Substitutions in a nanobody designed against a protein adenylyltransferase

The target is a protein adenylyltransferase, possibly a single domain of it: MATEDISTRLAQLKPKLEQEYPISELGIFGSYARGEQQPDSDLDILVAFDKPVTLFDLVRLENELTEELGIEVDLVTKDSLKPRVESRVRDDLVML

The starting nanobody, numbered sequentially rather than by an antibody scheme, is: QVQLVESGGGLVQAGGSLRLSCAASRSNLRIFSMGWYRQAPGKQRELVADILRSGSTYYADSVKGRFTIARDNAKNTAYLQMNSLKPEDTAVYYCNALELFAPGEELWGQGTQVTVSS

This is the structural model for those sequences.
Amino acid sequence: MATEDISTRLAQLKPKLEQEYPISELGIFGSYARGEQQPDSDLDILVAFDKPVTLFDLVRLENELTEELGIEVDLVTKDSLKPRVESRVRDDLVML
Amino acid sequence: QVQLVESGGGLVQAGGSLRLSCAASRSNLRIFSMGWYRQAPGKQRELVADILRSGSTYYADSVKGRFTIARDNAKNTAYLQMNSLKPEDTAVYYCNALELFAPGEELWGQGTQVTVSS
């Protein structure tokens, strides 16, 4: 699936997700953002929240995104990144 | 207590190859990123290569096309294949890992010397 198609579909899902989760940022990074994905690549999604969520919420959201997009999603919270790694993630980040 | 176990360094002639490996001592961790940094004498530590749990890779410009990073998520192990080595690649290479769900938890290996003679 092309990156632009995934971005469009995720943007269409975003309003529904914002009703279910306190999402403040949502973006794609990694191989899909660079157009370098292989057929078996997972989709890297960065999320930030403006209120605390539980680990259970993160797993549920990750599974929901995988189901809706038909691609294995690896969900990453902004708070989990060290500054050094965060800068690399932001270099290829496609915000929605 | 989690540790990174490194192997594979050494002395090699220019144009040669080396393979580094790095394994977390526990396999039940959800490690987000694994990779290598290097530090030559008198220089700052710099990123060499990084690989995410998803398989996404990042490389320093100076190693693109020559180095390949891979990981085995089941073993929490990463591998760095270093081909077409140059004297400028001489450095101590440090394995680095970032654990998911433990903000601030960053692991470093002890470092392994790579020396490339001309």

All structures and effects on binding described here are computational predictions, not measurements.

If G to P at position 104 is engineered into this binder, the target is predicted to find it a looser partner. In the parent sequence, the backbone of this CDR3 glycine hydrogen bonds to target K82, whereas the variant has no reliably modelled pose. Proline restricts the backbone and lacks an amide hydrogen, so it may disturb the local loop geometry. G104 is retained.

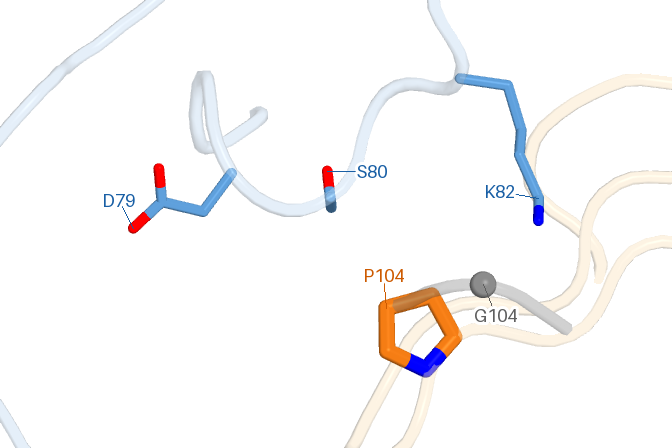
G to P at position 104, overlaid on the parent pose near target D79, S80 and K82, with the old side chain gray, the new one orange and target residues blue. Dashes in these pictures mark polar contacts in a single prediction; only those that persist from model to model count as bonds in the text.

Predicted binding after S to G at position 56 is reduced. This CDR2 serine hydrogen bonds to target D44 and to the backbone of target S31, and the glycine variant cannot be placed with confidence. A small hydroxyl group suits a neighbouring carboxylate, and its removal is a plausible cause of the loss. The parent sequence stands.

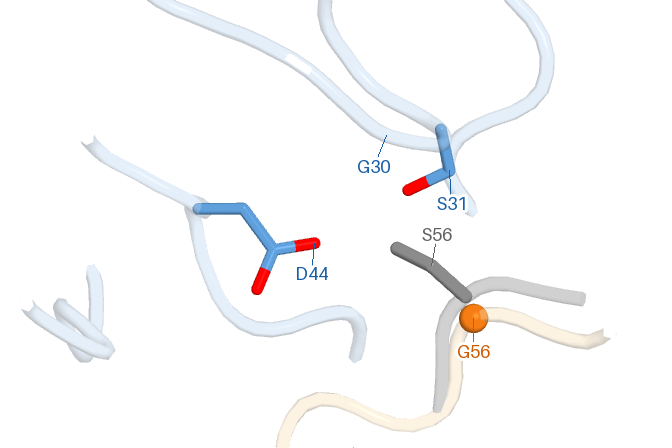
S to G at position 56, with target G30, S31 and D44.

The variant with A to Y at position 102 is predicted to perform better against the target than the parent sequence. The CDR3 alanine makes no consistent contact, but tyrosine rests against L55 on a target helix, and binder F101 adds a contact with target E62. The aromatic ring probably covers hydrophobic surface that a methyl group cannot reach. This variant becomes the parent sequence.

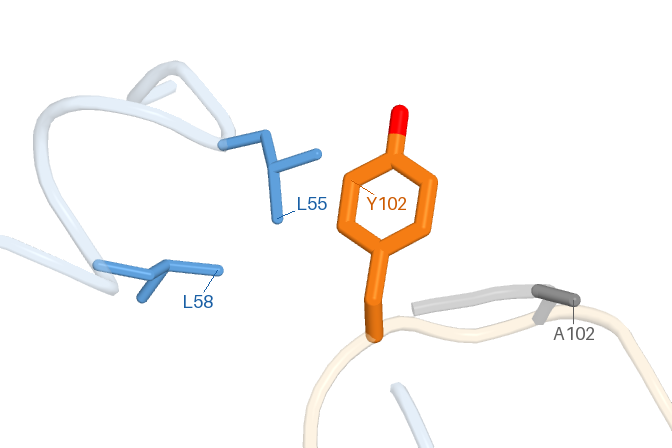
A to Y at position 102, with target L55 and L58 and the earlier binder overlaid on the new pose.

There is reason to expect that S to M at position 54 makes binding weaker. The CDR2 serine lies against target D42 and D74, hydrogen bonds to D44, and uses its backbone to bond with D42 and D74. No dependable pose emerges for the variant. In this background, giving up a compact hydroxyl among acidic residues may unsettle the loop, and the substitution is not kept.

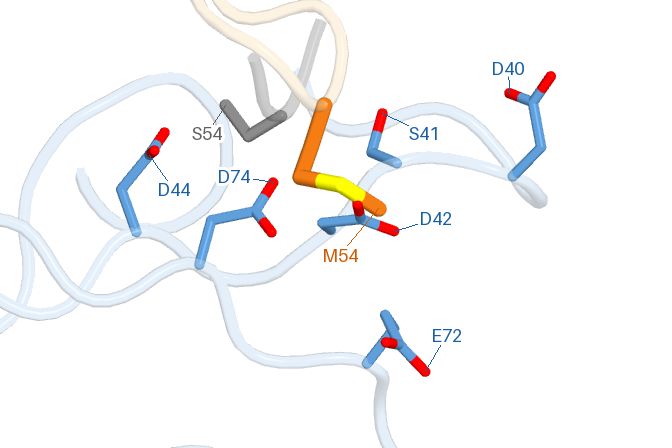
S to M at position 54, overlaid on the parent pose near target D42, D44, E72 and D74.

With F to V at position 101, the binder's predicted hold on the target is much weaker. The CDR3 phenylalanine sits against helical residues L55, L58, V59 and E62 of the target and against L75 on a strand. The variant's placement is uncertain. Valine is hydrophobic but short and branched near the backbone, so it probably cannot fill this largely nonpolar site. F101 stays.

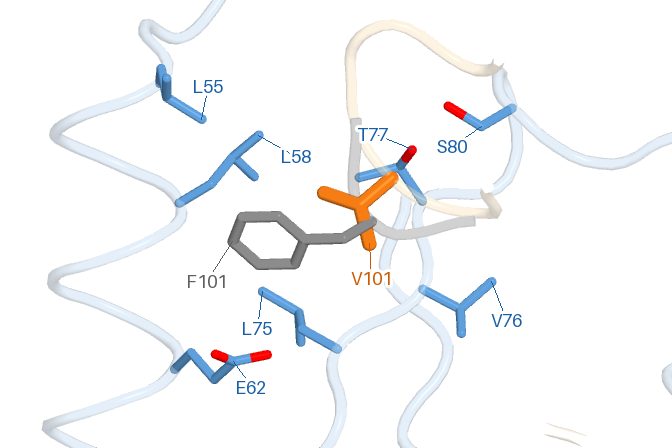
F to V at position 101, with target L55, L58, E62 and L75.

If S to Q at position 54 is introduced, the target is expected to find the binder a much looser partner. The serine's hydrogen bonds with target D42, D44 and D74 give way to a complex that cannot be modelled confidently. Glutamine can also form hydrogen bonds, which suggests that polarity alone does not replace the serine's particular fit. The parent sequence is unchanged.

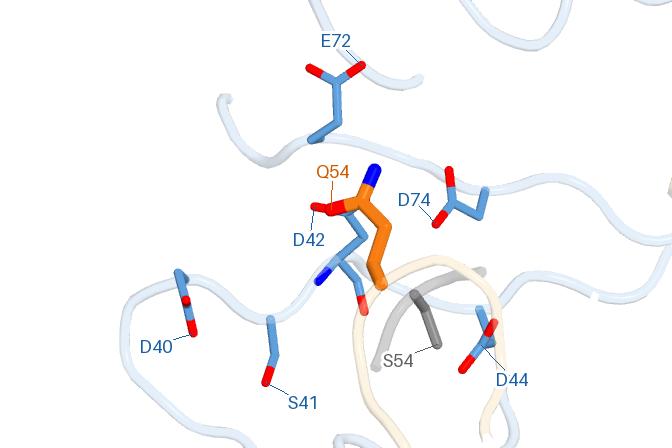
S to Q at position 54, overlaid on the parent pose near target D42, D44, E72 and D74.

Computed binding after P to G at position 103 is improved. The proline only grazes target D79 and S80, and the glycine makes no persistent contact, so direct interactions do not explain the gain. A freer backbone may help the adjacent CDR3 residues settle against the target. G103 joins Y102 in the parent sequence.

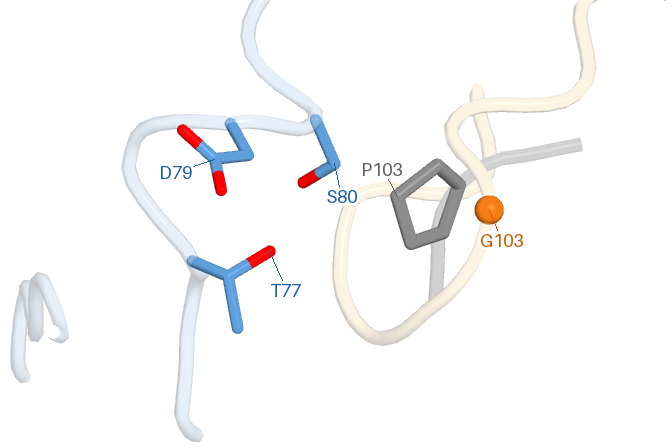
P to G at position 103, with target T77, D79 and S80.

The variant with F to M at position 101 is predicted to perform on par with the parent sequence. Methionine keeps the backbone hydrogen bond to target T77 and the contact with L58, but not those with L55, V59, E62 and L75. Elsewhere, a backbone hydrogen bond forms from binder T57 to target R34, and one from binder L100 to target S80 disappears. A long, flexible nonpolar chain appears to be an adequate replacement for the ring, but the substitution is not adopted at this point.

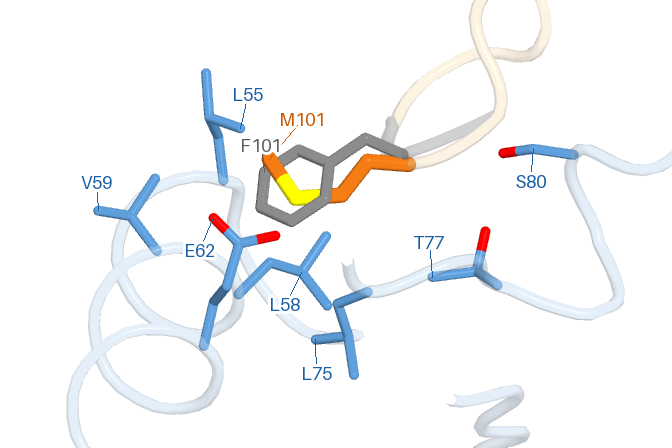
F to M at position 101, with target L55, L58, V59, E62, L75 and T77.

There is reason to expect that T to W at position 57 makes binding neither stronger nor weaker. Both residues at this CDR2 position make only marginal contact with target R34 and R88. The large indole evidently finds little to bury, and T57 is retained.

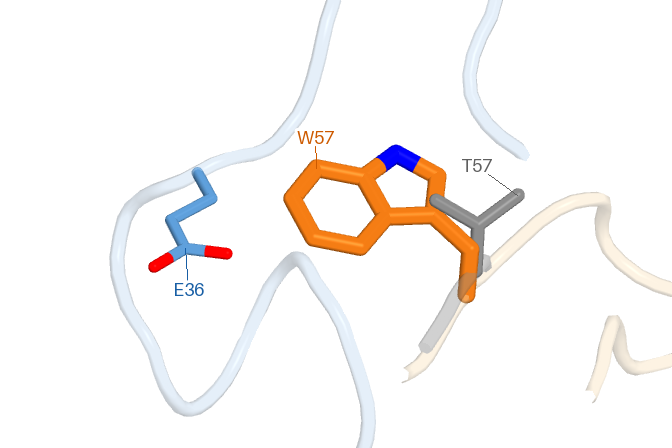
T to W at position 57, with target E36.

With E to N at position 99, the binder's modelled hold on the target is stronger. Either residue at this CDR3 position merely brushes target S80. The visible change is next door, where the backbone of binder L100 exchanges a hydrogen bond to target S80 for one to T77. The benefit may therefore come from a shift in the loop, or from removing a negative charge near an acidic target. N99 is carried forward.

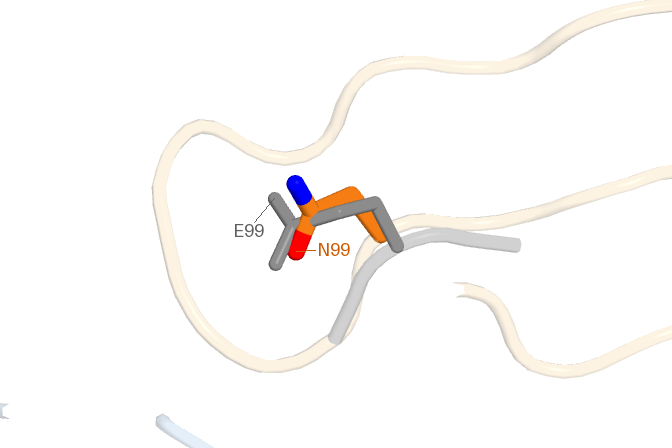
E to N at position 99, with no target residue close enough to be drawn.

If Y to V at position 58 is engineered into the binder, the target is predicted to find it an essentially unchanged partner. Valine, like the CDR2 tyrosine, lies against R88 on a target helix, although binder framework residue L47 loses contact with target R84. An aromatic ring thus seems dispensable here. The parent sequence keeps Y58.

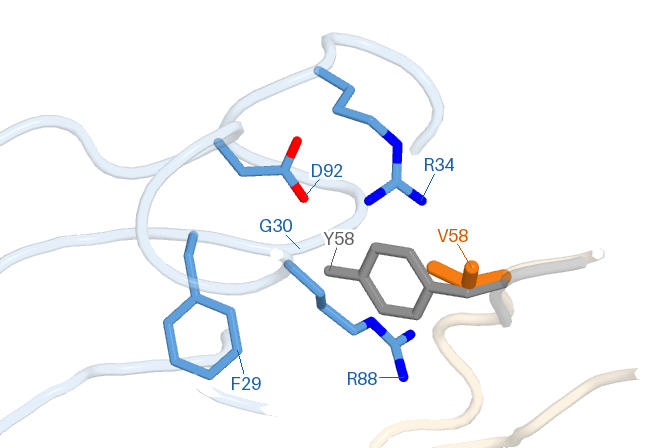
Y to V at position 58, with target F29, R34, R88 and D92.

Predicted binding after F to N at position 101 is sharply reduced. The phenylalanine contacts target L55, L58, V59, E62 and L75 and bonds through its backbone to T77, while the asparagine variant yields no trustworthy pose. Together with the valine and methionine results, this suggests that the site needs both reach and nonpolar character, and asparagine offers neither. The substitution is dropped.

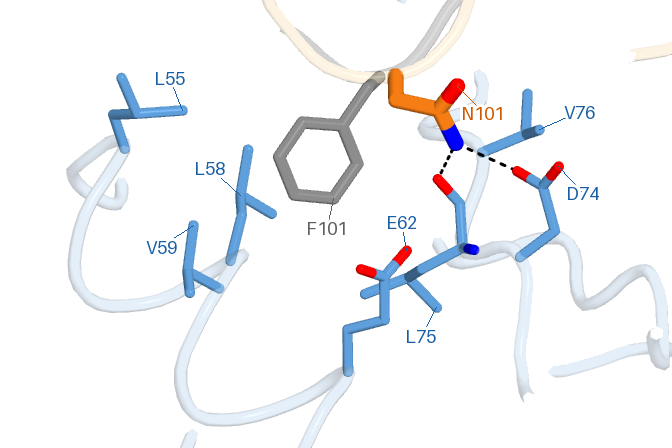
F to N at position 101, with target L55, L58, V59, E62 and L75.

The variant with G to S at position 104 is expected to perform worse than the parent sequence. The glycine now has only slight contact with target S80 and K82. Serine adds a hydrogen bond to the backbone of target D79, but binder L100 loses its backbone bond to T77. Since proline is also unfavorable, the loop may depend on conformations that glycine adopts most easily. G104 remains.

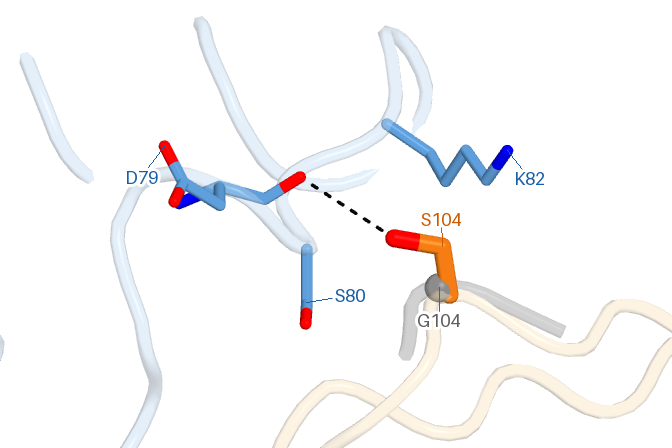
G to S at position 104, with target D79, S80 and K82.

There is reason to expect that combining S to M at position 54, L to T at position 98 and F to M at position 101 makes binding stronger. Binder M54 gives up the serine's hydrogen bond to target D44, but keeps the contacts with D42 and D74 and the backbone bond to D74, and extends to E72. Nearby, binder L52 gains contact with target D44 and D74, and the backbone of binder R53 bonds to D74. In CDR3, T98 rests on target K82 as leucine does. M101 retains target L58, V59, E62 and the backbone bond to T77, though not L55 or L75. Binder L47 loses contact with target R84.

No single substitution can be credited. In earlier backgrounds M54 alone is unfavorable and M101 alone is neutral, and T98 is never tested separately. The effect at position 54 thus appears to depend on the surrounding sequence, with closer CDR2 packing perhaps offsetting the lost hydroxyl. All three substitutions enter the parent sequence.

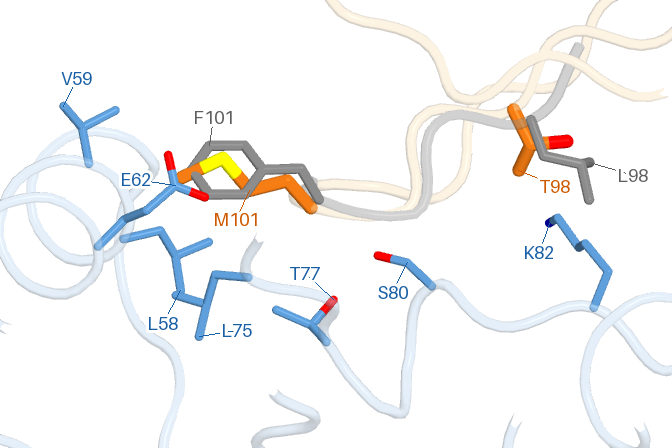
F to M at position 101 and L to T at position 98, with target L58, V59, E62, T77 and K82.

With S to K at position 56, the binder's predicted hold on the target is much weaker. The serine hydrogen bonds to target D44, and the lysine variant has no well-defined pose. Although a positive charge might seem to suit an aspartate, lysine is probably too long for this site. The loss with glycine likewise points to a need for a short hydrogen-bonding side chain. S56 is kept.

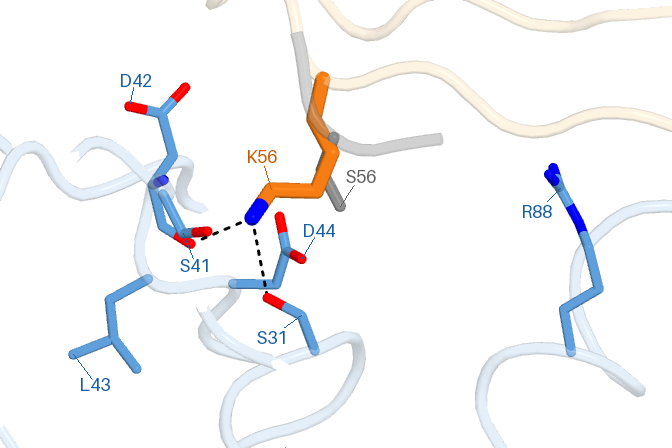
S to K at position 56, with target S31, D42, D44 and R88.

If N to D at position 28 is introduced, the target is expected to find the binder an equivalent partner. Neither residue at this CDR1 position makes a lasting target contact, which is consistent with the added charge having little effect. The parent sequence is retained.

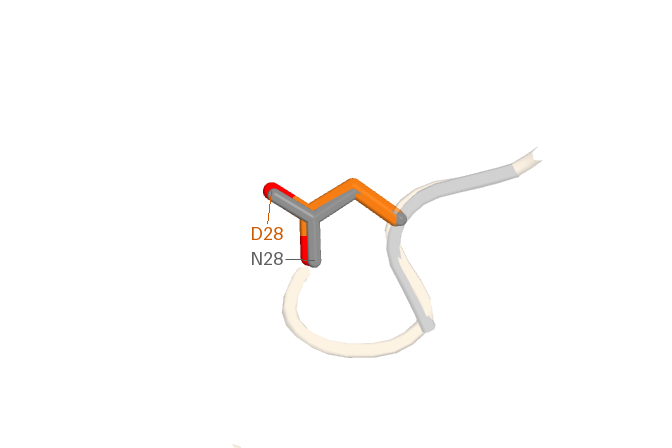
N to D at position 28, with no target residue close enough to be drawn.

The best design overall carries M54, T98, N99, M101, Y102 and G103. It has a confidently modelled interface and is predicted to bind far better than the starting nanobody.

Its sequence is: QVQLVESGGGLVQAGGSLRLSCAASRSNLRIFSMGWYRQAPGKQRELVADILRMGSTYYADSVKGRFTIARDNAKNTAYLQMNSLKPEDTAVYYCNATNLMYGGEELWGQGTQVTVSS

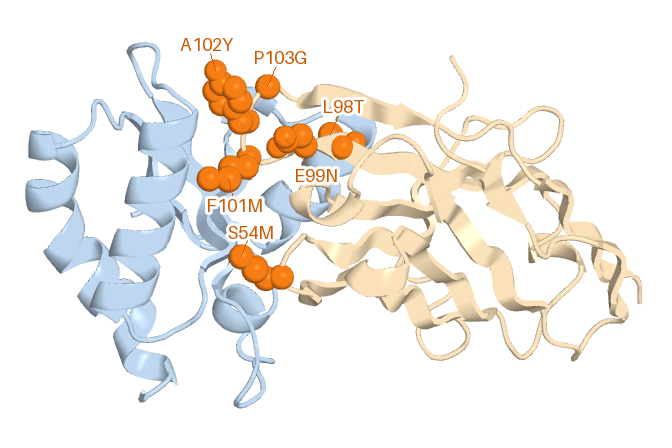
The final complex, with the target pale blue, the binder pale orange and side chains that differ from the start shown as orange spheres.

For this target, the predictions favor a CDR3 that covers the helical patch around L55, L58 and V59, with phenylalanine or methionine at binder position 101 and tyrosine at 102. Short side chains at 101, whether polar or not, are best avoided. Glycine is favored over proline at 103 and over proline or serine at 104, as is asparagine over glutamate at 99. These choices probably help the loop place binder L100 against target V76 and L81 and make backbone hydrogen bonds to target T77, S80 and K82.

At the target's acidic D42, D44 and D74, the predictions favor backbone hydrogen bonds from CDR2 and serine at binder position 56, rather than glycine or lysine. Position 54 suits serine, accepts methionine only in the combination tested, and disfavors glutamine. The final model also pairs binder R53 with target E62 and D74, binder D50 with target R88, and binder E106 with target R84, and framework Y37 and W108 rest against that same R84, although none of these binder positions is varied. The substitutions tried at binder positions 28, 57 and 58 make little predicted difference.